# Designing a nanobody against CheR

The target is the chemotaxis protein methyltransferase CheR from Sandaracinus amylolyticus.

Target sequence: MTIVVIEDHADSLEMICEVLELRGLVAHGFSSGAAAWAAIAQSAPDVVMTDLRMGTMSGIELAKLVRNEPSLDGVALVALSGDVPELQRHQSDGLFDMLLAKPVDLVELPQRLEALRGRRAARVVDR

Starting nanobody, numbered sequentially along the chain: QVQLQESGGGLVQAGGSLTLSCAVSGLTVSTYTMGWFRQAPGKEREFVAAILANSDTTYYTDSVKGRFTISRDNAKNTVFLQMNSLKPEDTAVYYCAAARRFIDTDGGVKLGKSYWGQGTQVTVSS

All the structures and binding effects described here are predicted by computer, and none has been measured.

## 1. R101F and F102L

Q: What do R101F and F102L, neighbors in the binder's CDR3 loop, do to the starting design?

A: Computed binding goes down sharply. Binder R101 originally lies against target helix residues C17, E18 and E21, forming a salt bridge with E21, while binder F102 rests on target F30. The variant has no reliable pose, but losing a positive charge beside an acidic helix is a plausible cause. The starting design stays.

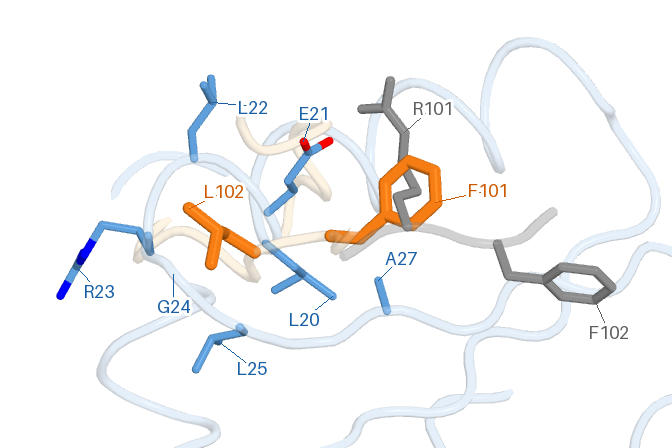
R101F and F102L overlaid on the earlier pose near target L20 to L25 and A27, with old side chains gray, new ones orange and target residues blue. Throughout, dashed lines are the polar contacts of just the one model drawn; some don't hold up in repeat predictions, and the text doesn't count them.

## 2. T57H and R100V

Q: How does the binder fare with T57H in CDR2 and R100V in CDR3?

A: The predicted effect is strongly positive. Binder H57 keeps threonine's hydrogen bond to target Q42 and adds packing against A38, A39 and Q42 on that helix. Binder V100 retains the backbone pairing with target A27 and now nestles against E21 and V26. Elsewhere, binder K113 gains a backbone hydrogen bond to target E21, while binder A53 leaves target V26.

Closer packing at either site could explain the gain. Both substitutions carry forward in the best design so far.

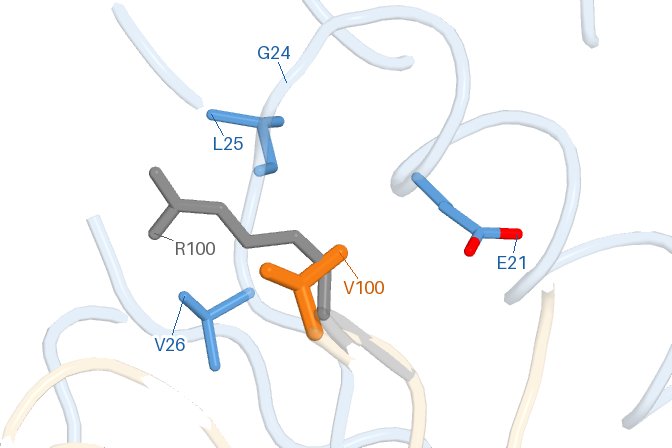
R100V beside target E21, G24, L25 and V26.

## 3. S55A and D56E

Q: What follows from S55A and D56E in CDR2?

A: Computed binding goes down. Binder position 55 only grazes target S43, as serine or alanine. The longer E56 keeps a backbone hydrogen bond to target Q42 and adds one to S43, but binder V100 loses its packing on target V26. These mixed changes do not clearly explain the decline, and design 2 stands.

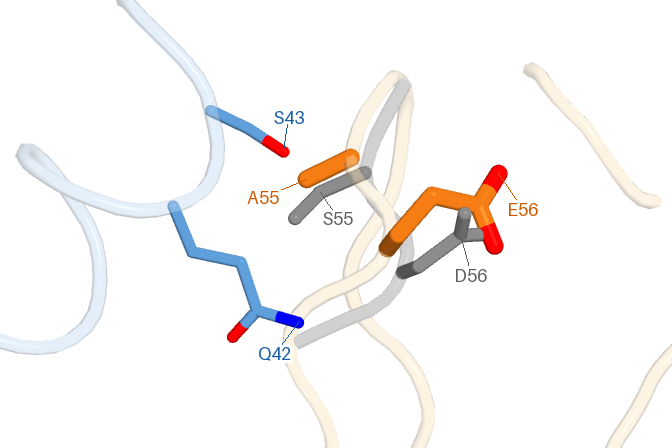
S55A and D56E with target Q42 and S43.

## 4. F102Y and T105N

Q: What happens when CDR3 takes F102Y and T105N?

A: The pair is computed to be highly unfavorable and is dropped. Binder F102 pairs its backbone with target strand residues A27 and G29 and leans on F30, while binder T105 touches target S31. The variant cannot be placed with confidence. Tyrosine's added hydroxyl may fit poorly here, or asparagine may be a poor replacement for threonine's compact branch.

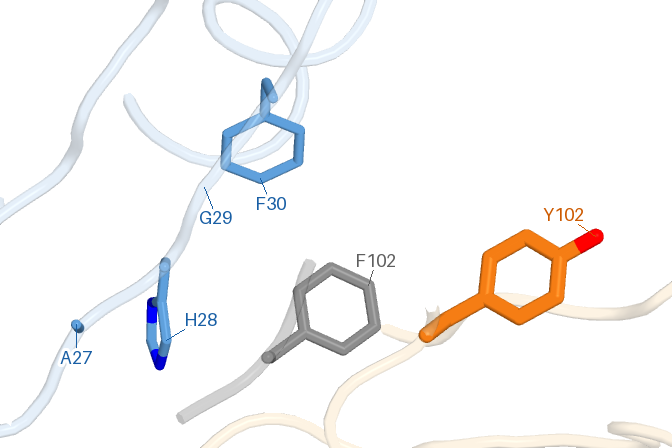
F102Y overlaid on the earlier pose, along target A27 to F30.

## 5. H57T and D104A

Q: What if H57T restores the original threonine while D104A shortens a CDR3 side chain?

A: The predicted effect is negative. Binder A104 keeps aspartate's backbone bonds to target G29 and S31 and its contact with F30. Binder T57, however, only brushes the helix that histidine packs against, and binder D56 loses its backbone bond to target Q42. The contacts suggest that removing histidine is the costlier change. Neither substitution is kept.

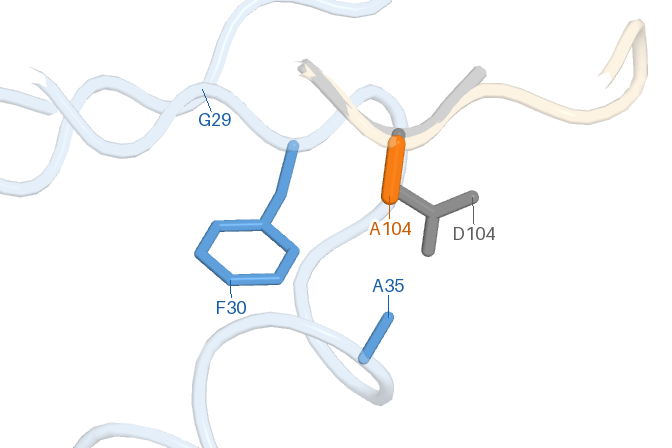
D104A near target G29, F30 and A35.

## 6. T33S and K113L

Q: How do T33S in CDR1 and K113L in CDR3 affect the design?

A: Computed binding goes down steeply, so design 2 stays. Binder T33 makes only glancing contact with target H28, and binder K113 has a backbone hydrogen bond to target E21. No dependable pose emerges for the variant. Leucine removes a positive charge near the acidic helix, which may matter, but its effect cannot be separated from that of T33S.

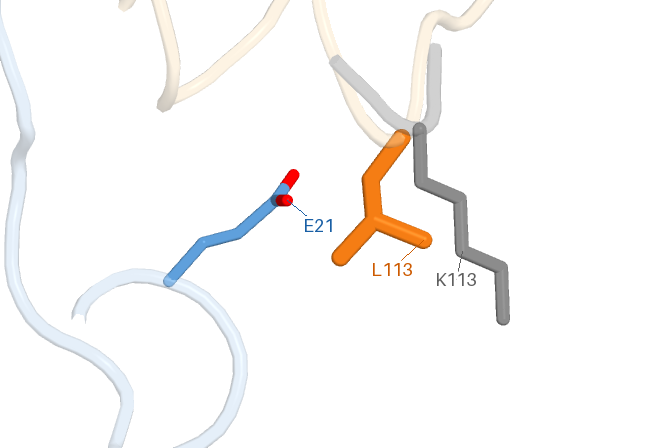
K113L with target E21.

## 7. L52K and N54D

Q: What comes of placing charges in CDR2 through L52K and N54D?

A: The predicted effect is strongly negative, and both are discarded. Binder L52 sits against target H28, and binder N54 hydrogen-bonds to target T2. The new contacts are unknown because the variant's placement is uncertain. Charged groups are costly to pull out of water, which could count against either substitution.

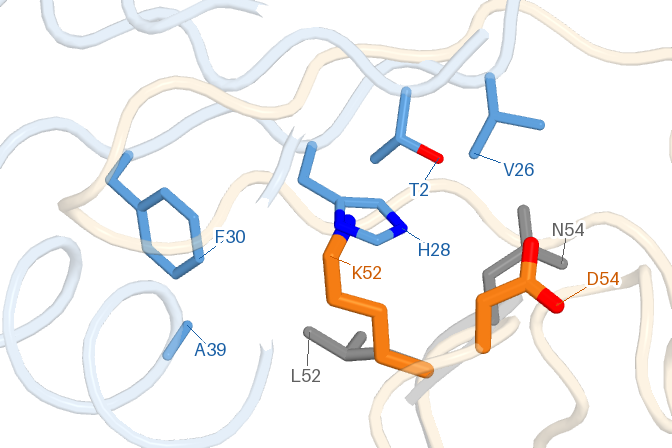
L52K and N54D overlaid on the earlier pose, with target T2, V26, H28, F30 and A39.

## 8. R101K and I103Y

Q: Where do R101K and I103Y in CDR3 take the design?

A: Computed binding goes far down. Both original residues face one target helix, with binder R101 bridging to E21 and binder I103 lying against L13, E14 and C17. The variant yields no trustworthy pose. Lysine keeps the charge but lacks arginine's broad, flat tip, and tyrosine may be too bulky for isoleucine's place. Neither carries forward.

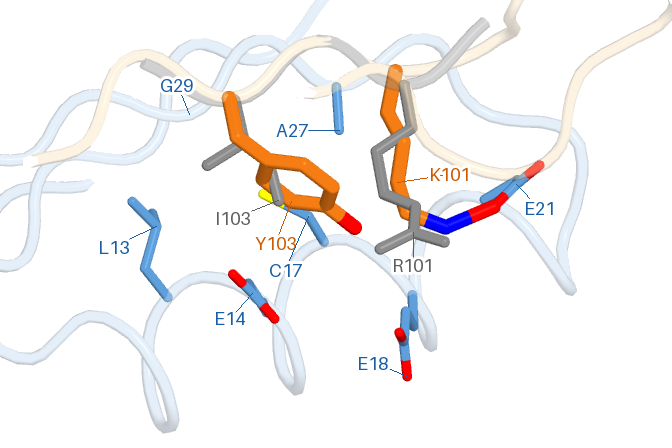
R101K and I103Y with target L13, E14, C17, E18 and E21.

## 9. T33V and L52F

Q: What is the effect of T33V in CDR1 together with L52F in CDR2?

A: This design is computed to be very unfavorable and is set aside. Binder V33, like threonine, hardly reaches target H28. Binder F52 keeps the contact with H28 and extends to target F30, but binder Y59 loses its own contact with F30. The bond from binder D56 to target Q42 and the packing of binder V100 on target V26 also go. The larger ring may gain its contact at its neighbors' expense.

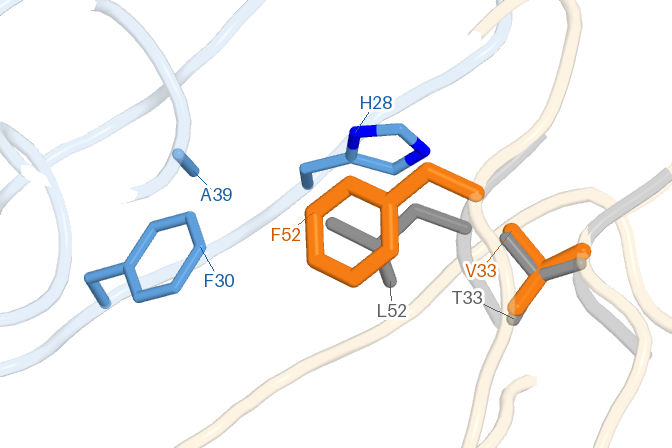
L52F and T33V near target H28, F30 and A39.

## 10. N54G and D104E

Q: How does the binder respond to N54G in CDR2 and D104E in CDR3?

A: The predicted effect is large and negative. Binder G54 keeps the backbone bond to target S43 but loses asparagine's hydrogen bond to T2. Binder E104 makes the same contacts as aspartate, while binder Y59 comes off target F30. The missing T2 bond and glycine's flexibility are plausible causes, though the longer glutamate may contribute. Design 2 remains the best design so far.

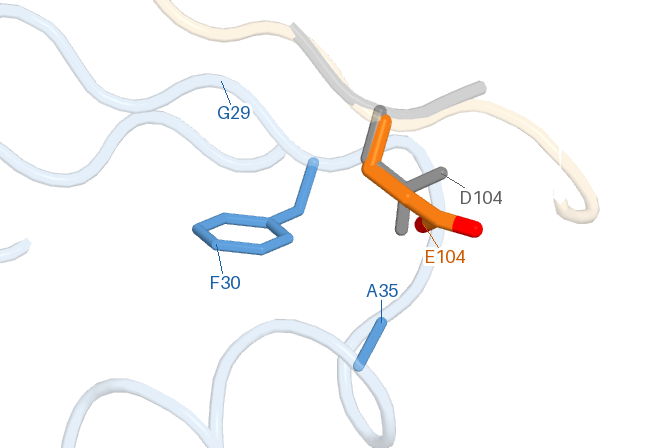
D104E beside target G29, F30 and A35.

## 11. L52V and V100I

Q: What about exchanging aliphatic side chains, with L52V in CDR2 and V100I in CDR3?

A: Computed binding goes down by a wide margin, and the pair is dropped. Binder L52 contacts target H28, and binder V100 fits against target E21 and V26. With no credible pose for the variant, the cause is uncertain. Valine may fall short of H28, or isoleucine's extra carbon may sit awkwardly beside the target strand.

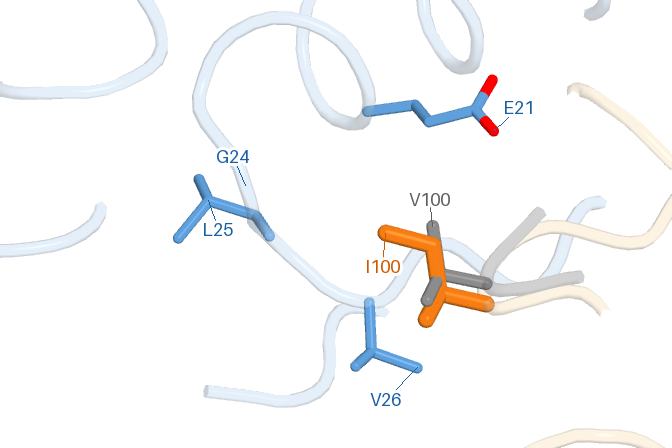
V100I with target E21, G24, L25 and V26.

## 12. L52I and G112R

Q: What do L52I in CDR2 and G112R in CDR3 bring?

A: They are computed to be strongly unfavorable, so neither is kept. Beforehand, binder L52 rests on target H28 and binder G112 skims target E21; afterward, no pose is reliable. Isoleucine branches closer to the backbone than leucine and may fit differently. Arginine might seem to suit a nearby glutamate, but the loop may need glycine's small size or backbone freedom.

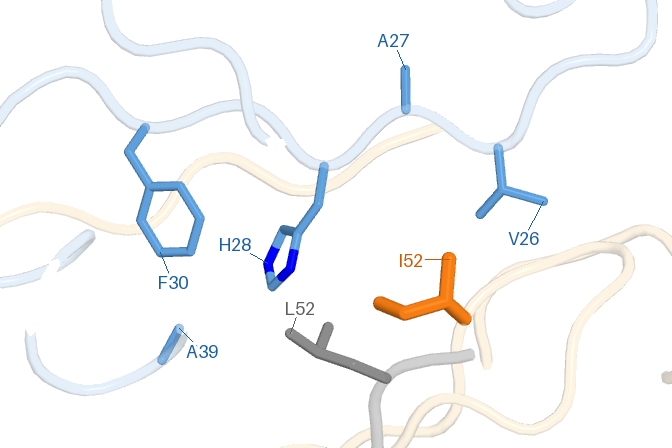
L52I near target V26, A27, H28, F30 and A39.

## 13. N54Y and R101I

Q: What happens with N54Y in CDR2 and R101I in CDR3?

A: Computed binding goes down heavily, leaving design 2 in place. The substitutions remove the binder amide that bonds to target T2 and the binder charge that pairs with target E21. Either loss could be responsible, and the modelled complex is too uncertain to show what the replacements touch.

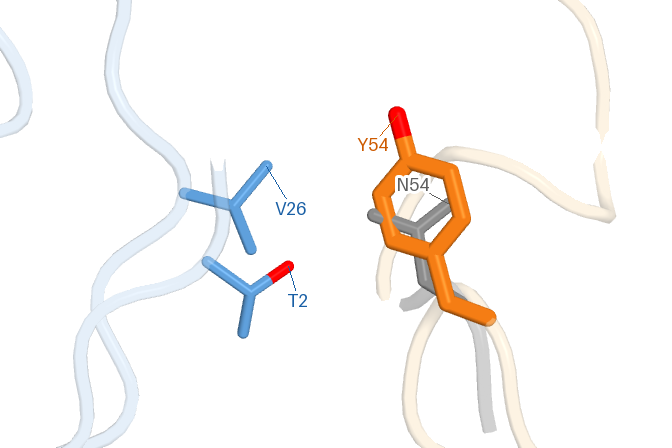
N54Y overlaid on the earlier pose beside target T2 and V26.

## 14. V100Y and D104S

Q: How do V100Y and D104S in CDR3 compare with the best design so far?

A: Computed binding is essentially unchanged. Binder Y100 keeps the backbone pairing with target A27 and the contact with V26, trading packing on E21 for G24. Binder S104 preserves aspartate's contacts with target G29, F30 and S31. Binder A53 regains target V26, and binder R101 adds a backbone bond to target E21.

Positions 100 and 104 bond through their backbones, which may allow some side-chain variety. Without a clear gain, design 2 stays.

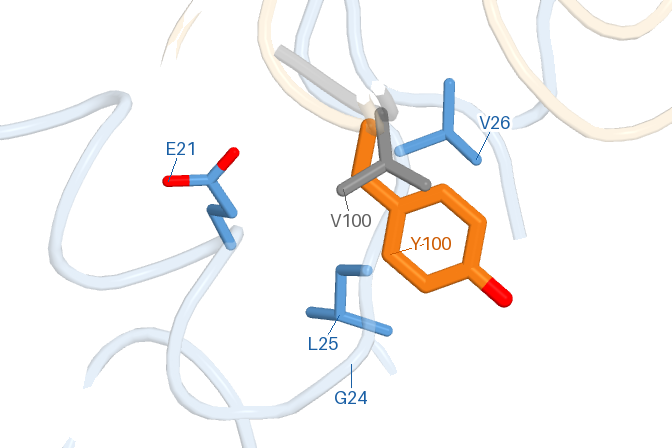
V100Y beside target E21, G24, L25 and V26.

## 15. F102M and D106P

Q: What results from F102M and D106P in CDR3?

A: The predicted effect is about neutral. Binder M102 holds the backbone bonds to target A27 and G29 but gives up phenylalanine's packing on F30, while binder I103 picks up target G29. Binder position 106 stays at the fringe of target S31 as either residue. An aromatic ring at 102 appears dispensable, but this pair is not adopted.

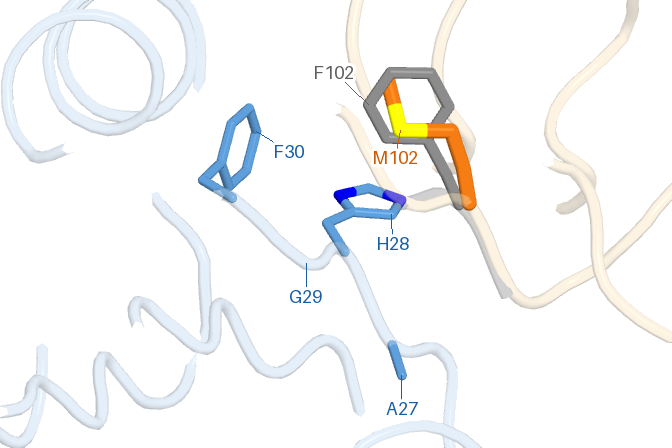
F102M along target A27, H28, G29 and F30.

## 16. D56T and F102M

Q: What if F102M comes with D56T in CDR2 instead?

A: Computed binding goes up substantially. Binder M102 keeps the strand pairing and now lies against target H28. The backbone bond from binder position 56 shifts from target Q42 to S43, and binder S55 gains a hydrogen bond to S43 as binder N54 loses its own. Binder I103 trades target C17 for G29, and binder Y59 stops packing against target F30.

Comparison with design 15 suggests that neutral threonine helps CDR2 settle around target S43, although D106P could have masked a benefit from methionine there. Both substitutions join the best design so far.

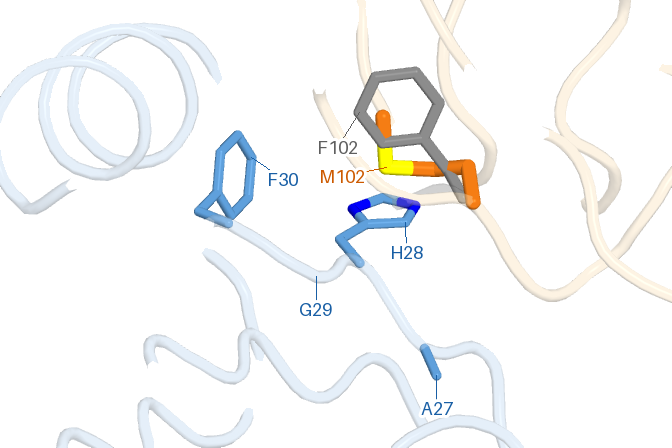
F102M with target residues A27 to F30.

## 17. Y59L and S114A

Q: What do Y59L in CDR2 and S114A in CDR3 change?

A: The pair is computed to be favorable, and both are kept. Binder Y59 only grazes target F30 by now, and L59 has no persistent target contact. Neither does serine or alanine at binder position 114. Relative to design 16, binder D104 gains a backbone bond to target S31 and binder T105 gains packing there, contacts also seen at the start, while binder I103 leaves target G29. The benefit may come indirectly through loop positioning, since the substituted residues' own contacts do not explain it.

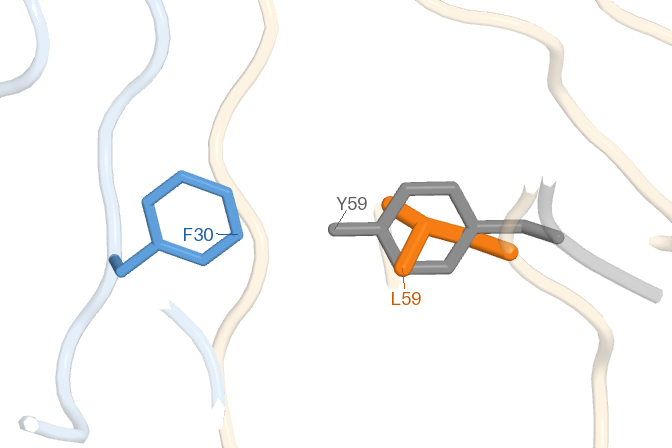
Y59L near target F30.

## The resulting nanobody

Design 17 is the best overall, with computed binding far above the start and a confidently predicted interface. It carries D56T, T57H, Y59L, R100V, F102M and S114A.

Final sequence: QVQLQESGGGLVQAGGSLTLSCAVSGLTVSTYTMGWFRQAPGKEREFVAAILANSTHTLYTDSVKGRFTISRDNAKNTVFLQMNSLKPEDTAVYYCAAAVRMIDTDGGVKLGKAYWGQGTQVTVSS

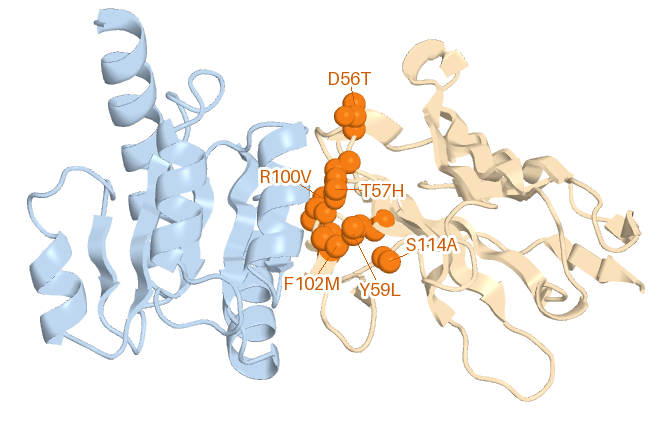
The whole final complex, with the target pale blue, the binder pale orange and side chains that differ from the start as orange spheres.

## What this target wants from a binder

The predictions favor a CDR3 that runs along the target's strand, with the backbones of binder positions 100, 102 and 104 bonding to target A27, G29 and S31. Valine at 100, methionine at 102 and aspartate at 104 suit this arrangement, with some room for alternatives. Against the acidic target helix, the favored binder has R101 for the salt bridge to E21, aliphatic I103 against L13 and E14, and K113 with its backbone bond to E21.

In CDR2, the predictions favor binder L52 against target H28, the amide of binder N54 bonding to target T2, and the small polar binder residues S55 and T56 around target Q42 and S43. A histidine ring at binder position 57 covers target A38, A39 and Q42.

The changes to avoid are replacements of binder L52, N54 or R101: every design that makes one, however conservative, has much lower computed binding. Because substitutions come in pairs throughout, these preferences for individual positions remain inferences.